Designing a minibinder for the molybdopterin synthase sulfur carrier subunit

The target is the molybdopterin synthase sulfur carrier subunit.

Target sequence: MDVLYFAWVRERVGRPKDKLETDAETVRDLVNELREKEERYAAAFADLDALRVAVDQELTDFDAPLKNAREVAFFPPMTGG

Starting binder sequence: GERERREIAAIKREVREQLAFLDRMLEREAAKGEAGARNRPYLEALKLAVLAAQEAEIAAARERARERRRLGLQ

Here is the predicted structure of the unmutated complex.
């Protein structure tokens, strides 16, 4: 599964993407797994209310299932928009 | 130097891929008609944020190269 990081999420994580194998059932479970990789991941994902997510290019929420998902992308919140 | 040029090229390549990804998302939202119109301003703003992040990364790469030259490193 590919995990993509956009804009300041990418800057905080320190890379634009990861390719990983995961048994995470939801986006939230995946985030918990990512937080354990390195300290900068924990910092980037500290407040999920400040983030947006897409599963297979479809904007959704953190309770979305990952069964058969190929790609998860994380984006910053957009103020004023 | 050669290292600086490679770093900047890699940054530009990754940003091109991310912009293409966002354009595909915009296309998917457009296909939804009025139901997708809500997400269009967000995705357009996100493209600008990706470009801003590119500028910051390029500036950082140039600063690292300048620091290497100042310290006599390669």
């Amino acid at each position: 599964m590919d995990v993509l990081y956009f804009a300041w999420v990418r800057e905080r994580v320190g890379r634009p993407k990861d390719k990983l194998e995961t048994d995470a059932e939801t986006v939230r479970d995946l985030v918990n797994e990512l937080r354990e990789k390195e300290e900068r991941y924990a910092a980037a994902f500290a407040d999920l209310d400040a983030l947006r997510v897409a599963v297979d290019q479809e904007l959704t929420d953190f309770d979305a299932p990952l069964k058969n998902a190929r790609e998860v992308a994380f984006f910053p919140p957009m103020t004023g928009g | 130097g050669e290292r600086e040029r490679r770093e900047i090229a890699a940054i530009k390549r990754e940003v091109r891929e991310q912009l293409a990804f966002l354009d595909r998302m915009l296309e998917r939202e457009a296909a939804k008609g009025e139901a997708g119109a809500r997400n269009r301003p967000y995705l357009e703003a996100l493209k600008l944020a990706v470009l801003a992040a590119q500028e910051a990364e390029i500036a950082a790469a140039r600063e690292r190269a300048r620091e290497r030259r100042r310290l006599g490193l390669q």

All structures and changes in binding described here come from computational predictions rather than measurements.

Round 1 puts arginine in place of Ala56, in the binder's second helix. One would expect this variant to bind more tightly than the starting design. Alanine makes no lasting contact, whereas the long, positively charged arginine reaches the target's Glu11 and forms a salt bridge, the likely source of the gain. The mutation is kept.

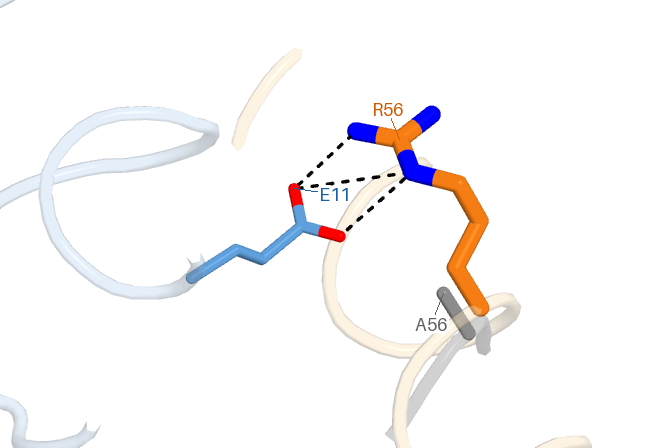
Arginine in place of Ala56 beside target Glu11, with the old side chain gray, the new one orange and the target blue. Only one of the repeated predictions is pictured each time, with dashes for its possible hydrogen bonds; the text follows the consensus of the predictions, so the two can differ.

Round 2 places glutamate at Ile11 in the binder's first helix, with serine in place of Ala53 and glycine in place of Ala65 in the second. This variant is predicted to be a stronger binder than the best design so far. The new glutamate forms a salt bridge with target Arg10, which gives up its bonds to binder Gln18 and Glu57. Ser53 still rests against target Ala7 and adds a hydrogen bond to target Glu11, while position 65 stays off the interface. Either new polar contact could help, and all three mutations carry forward.

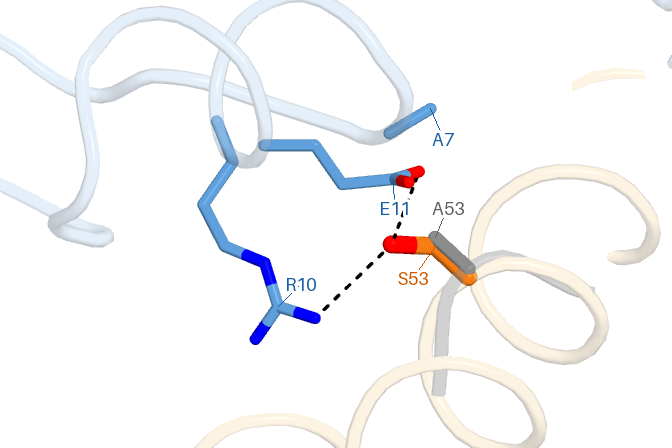
Serine in place of Ala53, with target Ala7, Arg10 and Glu11.

Round 3 tries leucine in place of Val15, phenylalanine in place of Leu22 and alanine in place of Arg28, all in the first helix. Modelled binding is looser than for the best design so far. Phe22 reaches target Phe75 as well as Phe6, but binder Met25 loses Phe75. Ala28 cannot preserve the salt bridge to target Glu58, and Leu15 finds no partner. These losses may outweigh the new aromatic contact.

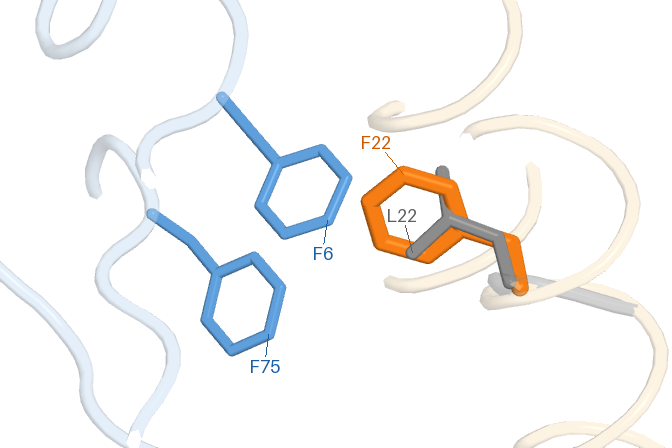
Phenylalanine in place of Leu22, with target Phe6 and Phe75.

Round 4 puts tryptophan in place of the binder's Glu11. One would expect far weaker binding than with the best design so far. The ring lies against target Arg10, but the salt bridge is gone, suggesting that bulk is a poor substitute for negative charge here.

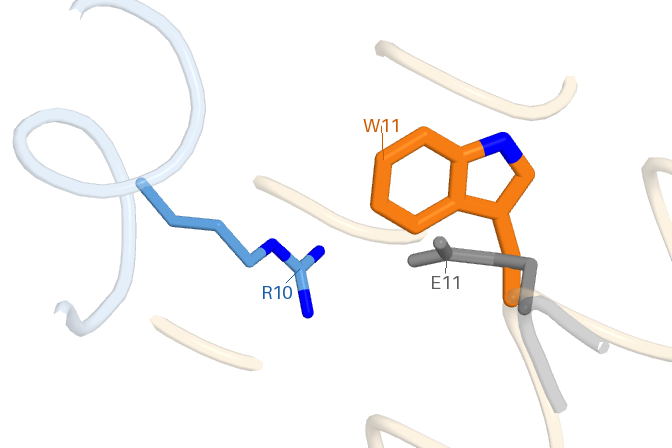
Tryptophan in place of binder Glu11, with target Arg10.

Round 5 combines glutamine in place of binder Glu11 with proline in place of Ala49 and threonine in place of Val50. The result is a weaker predicted binder than the best design so far. Glutamine reduces the salt bridge with target Arg10 to a hydrogen bond, although binder Glu57 pairs with that arginine again. Positions 49 and 50 only graze the target before and after. Both the lost charge and a proline within the second helix are plausible costs.

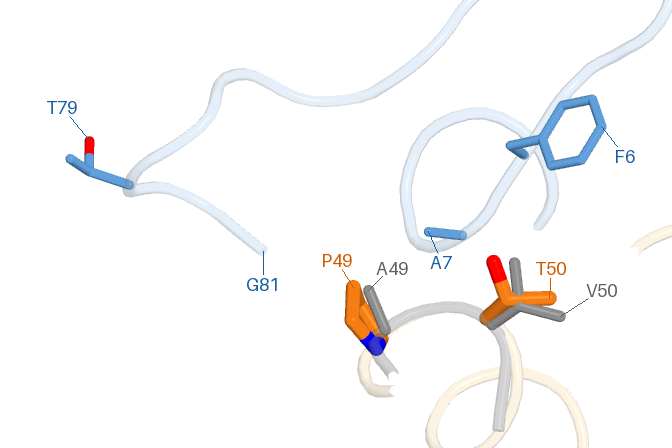
Threonine in place of Val50 and proline in place of Ala49, with target Phe6, Ala7, Thr79 and Gly81.

Round 6 introduces threonine in place of Val15, lysine in place of Ala45 and proline in place of Leu51. With these, the binder is computed to hold the target more loosely than the best design so far. Lys45 gains contact with target Met78 and a hydrogen bond to the backbone of Gly80, while the other two make no stable contact. The contacts do not explain the decline, though proline may distort the second helix.

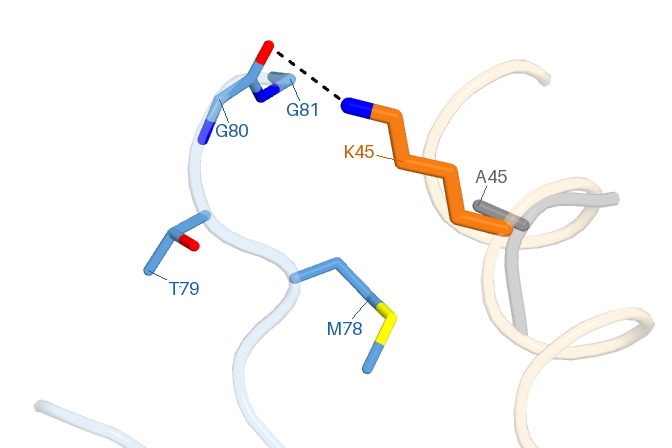
Lysine in place of Ala45, with target Met78, Thr79, Gly80 and Gly81.

Round 7 puts threonine in place of Phe21, in the first helix. One would expect it to bind about as tightly as the best design so far, which stays unchanged. Phenylalanine spans target Leu4, Phe6, Gln57, Glu71, Ala73 and Phe75, whereas threonine retains only Phe6. New packing by binder Arg24, Met25 and Leu43 may compensate. A residue with many neighbours is not necessarily indispensable.

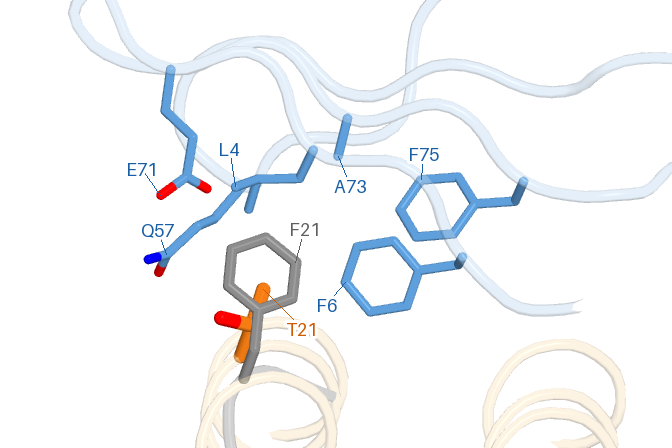
Threonine in place of Phe21, with target Leu4, Phe6, Gln57, Glu71, Ala73 and Phe75.

Round 8 gives the first helix glutamine in place of Glu11, leucine in place of Phe21 and proline in place of Arg28. This is predicted to be a far weaker binder than the best design so far. Positions 11 and 28 lose their salt bridges to target Arg10 and Glu58, and Leu21 covers only target Phe6 and Gln57. Since position 21 tolerates threonine, the lost charges and the helix-disrupting proline are the likelier causes.

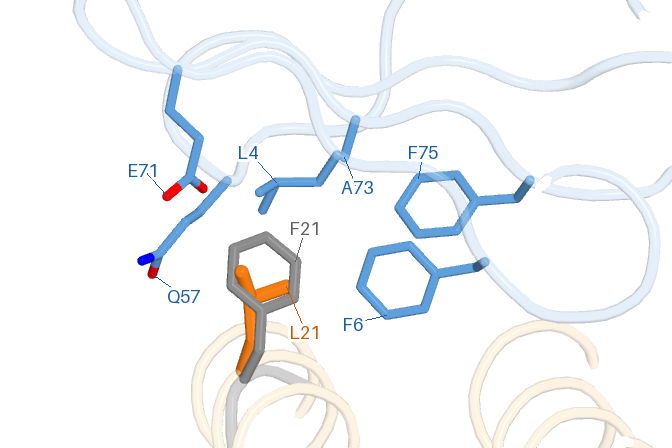
Leucine in place of Phe21, with target Leu4, Phe6, Gln57, Glu71, Ala73 and Phe75.

Round 9 uses threonine in place of Phe21, isoleucine in place of Met25 and alanine in place of Gln54. Modelled binding is much like that of the best design so far, and the mutations are not kept. Thr21 again touches only target Phe6, while Ile25 preserves methionine's contacts with target Gln57, Leu59 and Phe75, suggesting that another hydrophobic side chain can serve there. Position 54 remains outside the interface.

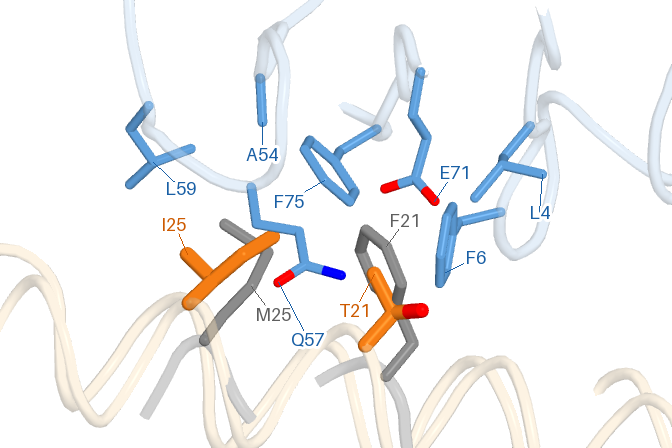
Threonine in place of Phe21 and isoleucine in place of Met25, with target residues including Phe6, Gln57, Leu59 and Phe75.

Round 10 alters the first helix with histidine in place of Gln18, phenylalanine in place of Leu22 and glutamate in place of Arg24. One would expect weaker binding than with the best design so far. Glu24 gains a hydrogen bond to target Gln57, but His18 loses one to the backbone of target Tyr5. As in round 3, Phe22 reaches target Phe75 while binder Met25 loses it, hinting that the larger ring crowds its neighbours.

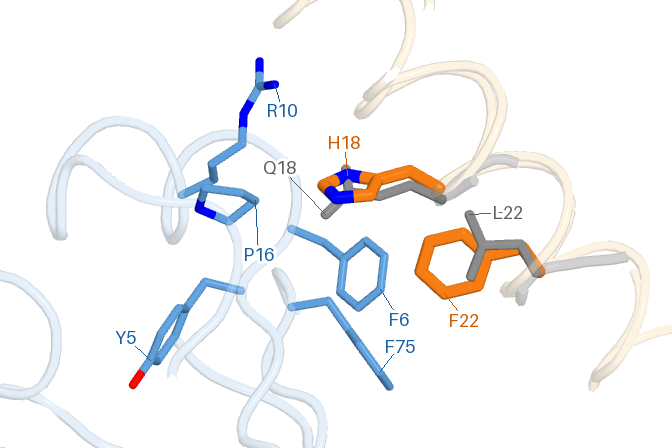
Histidine in place of Gln18 and phenylalanine in place of Leu22, with target Tyr5, Phe6, Arg10, Pro16 and Phe75.

Round 11 puts leucine in place of both Gln18 and Arg56, and serine in place of Glu57. Compared with the best design so far, this variant is a far weaker predicted binder. Leu18 still meets target Phe6, but its nonpolar side chain cannot hydrogen bond to the Tyr5 backbone. Leu56 forfeits the salt bridge to target Glu11. Removing the repulsion between binder Glu57 and that same glutamate apparently does not make up the difference.

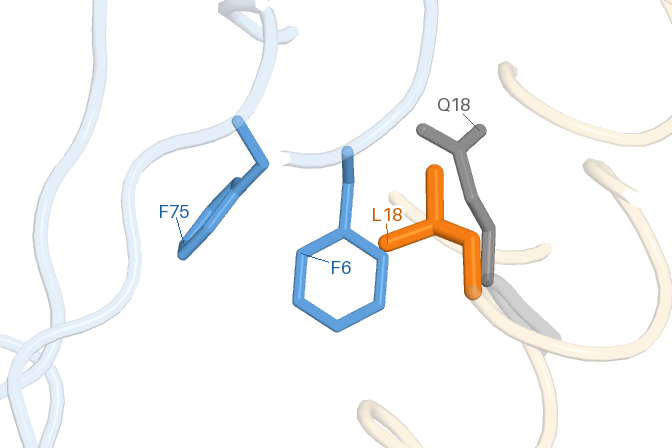
Leucine in place of Gln18, with target Phe6 and Phe75 and the old binder overlaid on the new pose.

Round 12 brings tyrosine in place of Glu14 and aspartate in place of both Leu46 and Glu57. Computed binding is much looser than for the best design so far. Tyr14 adds a hydrogen bond to the target's Tyr5 backbone, and Asp57 pairs with target Arg10. However, Asp46 in the second helix largely loses leucine's packing against target Phe75 and Pro76, and binder Ser53 loses its contacts. Placing a charge against that hydrophobic patch is probably costly.

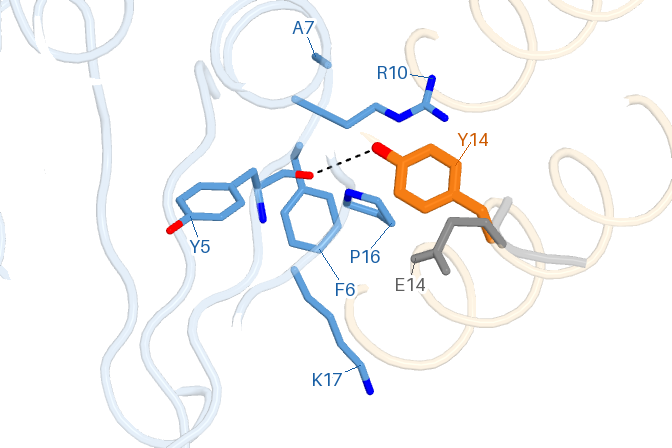
Tyrosine in place of Glu14, with target Tyr5, Phe6, Ala7, Arg10, Pro16 and Lys17.

Round 13 combines tyrosine in place of Glu14, isoleucine in place of Leu22 and asparagine in place of Tyr42. One would expect tighter binding than with the best design so far, and all three are kept. Tyr14 lies against target Lys17 as well as Pro16, and Ile22 maintains the contact with target Phe6. In the second helix, Asn42 gives up tyrosine's contacts with target Arg52, Leu59 and Pro76 and merely brushes the target's tail. This round alone cannot apportion the credit.

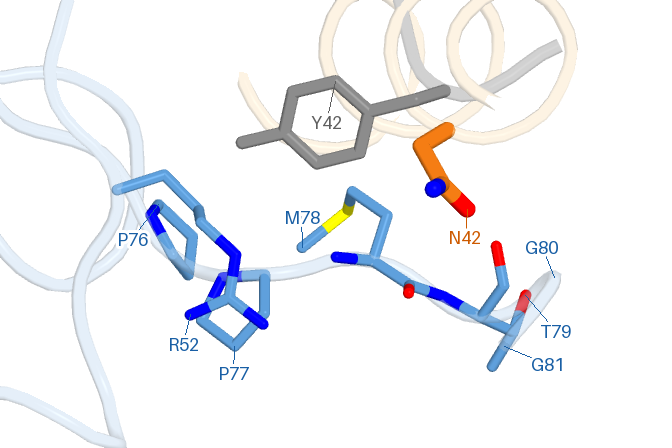
Asparagine in place of Tyr42, with target Arg52 and Pro76 through Gly81.

Round 14 puts histidine in place of Arg24, in the first helix. As a variant of the best design so far, it is predicted to be about equally effective, and arginine stays. Both side chains rest against target Gln57, a contact that seems not to need arginine specifically.

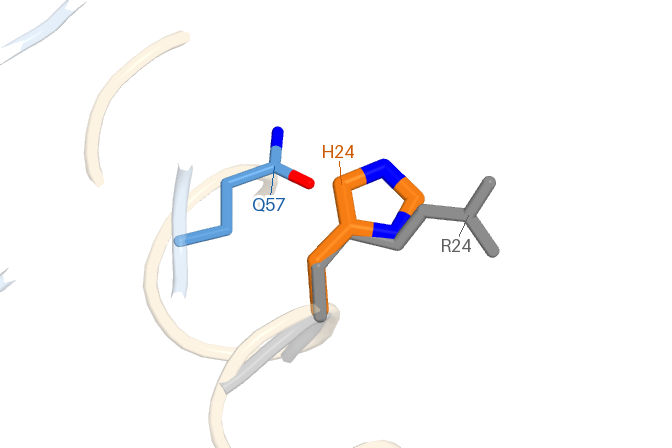
Histidine in place of Arg24, with target Gln57.

Round 15 returns tyrosine in place of Asn42. The modelled binder holds the target more loosely than the best design so far. Tyrosine contacts target Arg52, Leu59 and Met78 and hydrogen bonds to the Pro76 backbone, so its own contacts do not explain the result. Binder Phe21, Arg24 and Arg28 lose packing against target Ala54, Gln57 and Glu58 respectively, suggesting that the ring alters how the first helix sits.

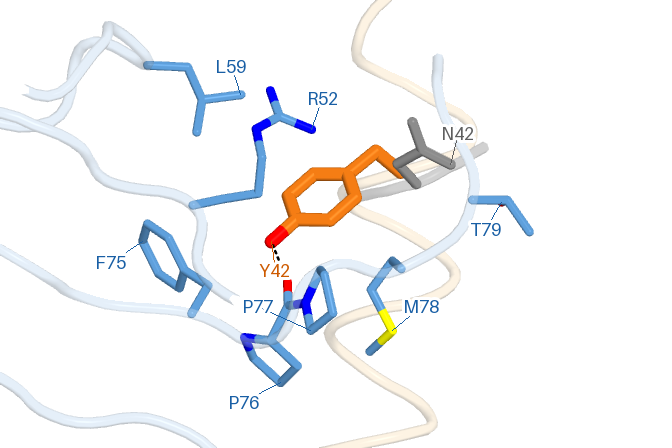
Tyrosine in place of Asn42, with target Arg52, Leu59 and Phe75 through Thr79.

Round 16 tries isoleucine in place of binder Glu11, glutamate in place of Tyr14 and tyrosine in place of Asn42. One would expect weaker binding than with the best design so far. Ile11 loses the salt bridge to target Arg10, Glu14 loses the packing against target Lys17, and Tyr42 makes the same contacts as in round 15. The outcome agrees with the single mutations at positions 11 and 42, but leaves the share of position 14 unresolved.

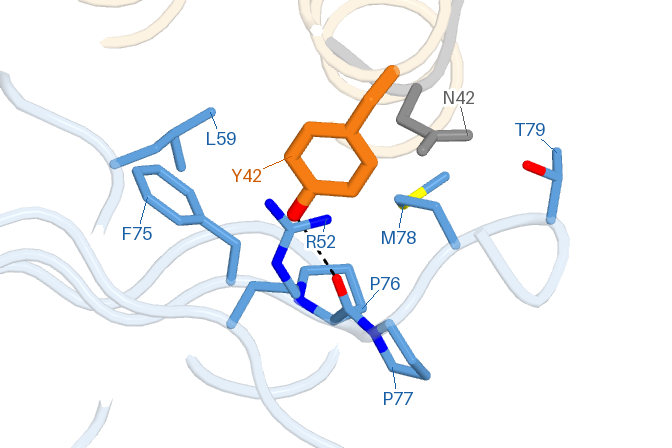
Tyrosine in place of Asn42 in this variant, with target Arg52, Leu59 and Phe75 through Thr79.

The best design overall comes from round 13 and is predicted to bind far more tightly than the start. It carries Glu11, Tyr14, Ile22, Asn42, Ser53, Arg56 and Gly65.

Final binder sequence: GERERREIAAEKRYVREQLAFIDRMLEREAAKGEAGARNRPNLEALKLAVLASQEREIAAARERGRERRRLGLQ

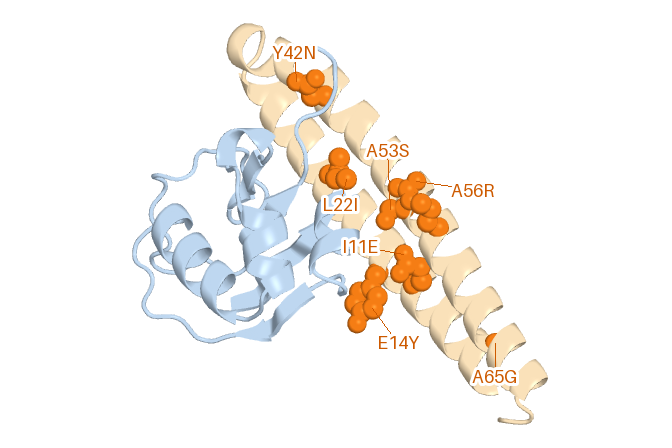
The final complex, with the target pale blue, the binder pale orange and side chains that differ from the start as orange spheres.

The predictions favor a binder that complements two adjacent target charges, with glutamate at binder position 11 for target Arg10 and arginine at 56 for target Glu11. Single mutations support both choices, as well as asparagine over tyrosine at 42. Combined mutations suggest, less firmly, keeping binder Gln18 for the target's Tyr5 backbone, Ser53 for target Glu11, Arg28 for target Glu58, and Tyr14 against target Pro16 and Lys17.

Over the target's Phe6 and Phe75, the predictions favor medium-sized hydrophobic side chains at binder positions 22, 25 and 46, while positions 21 and 24 allow some variation. They disfavor losing the negative charge at 11 and, with the caution due to mutations tested together, a charge at 46, phenylalanine at 22 or proline within either helix.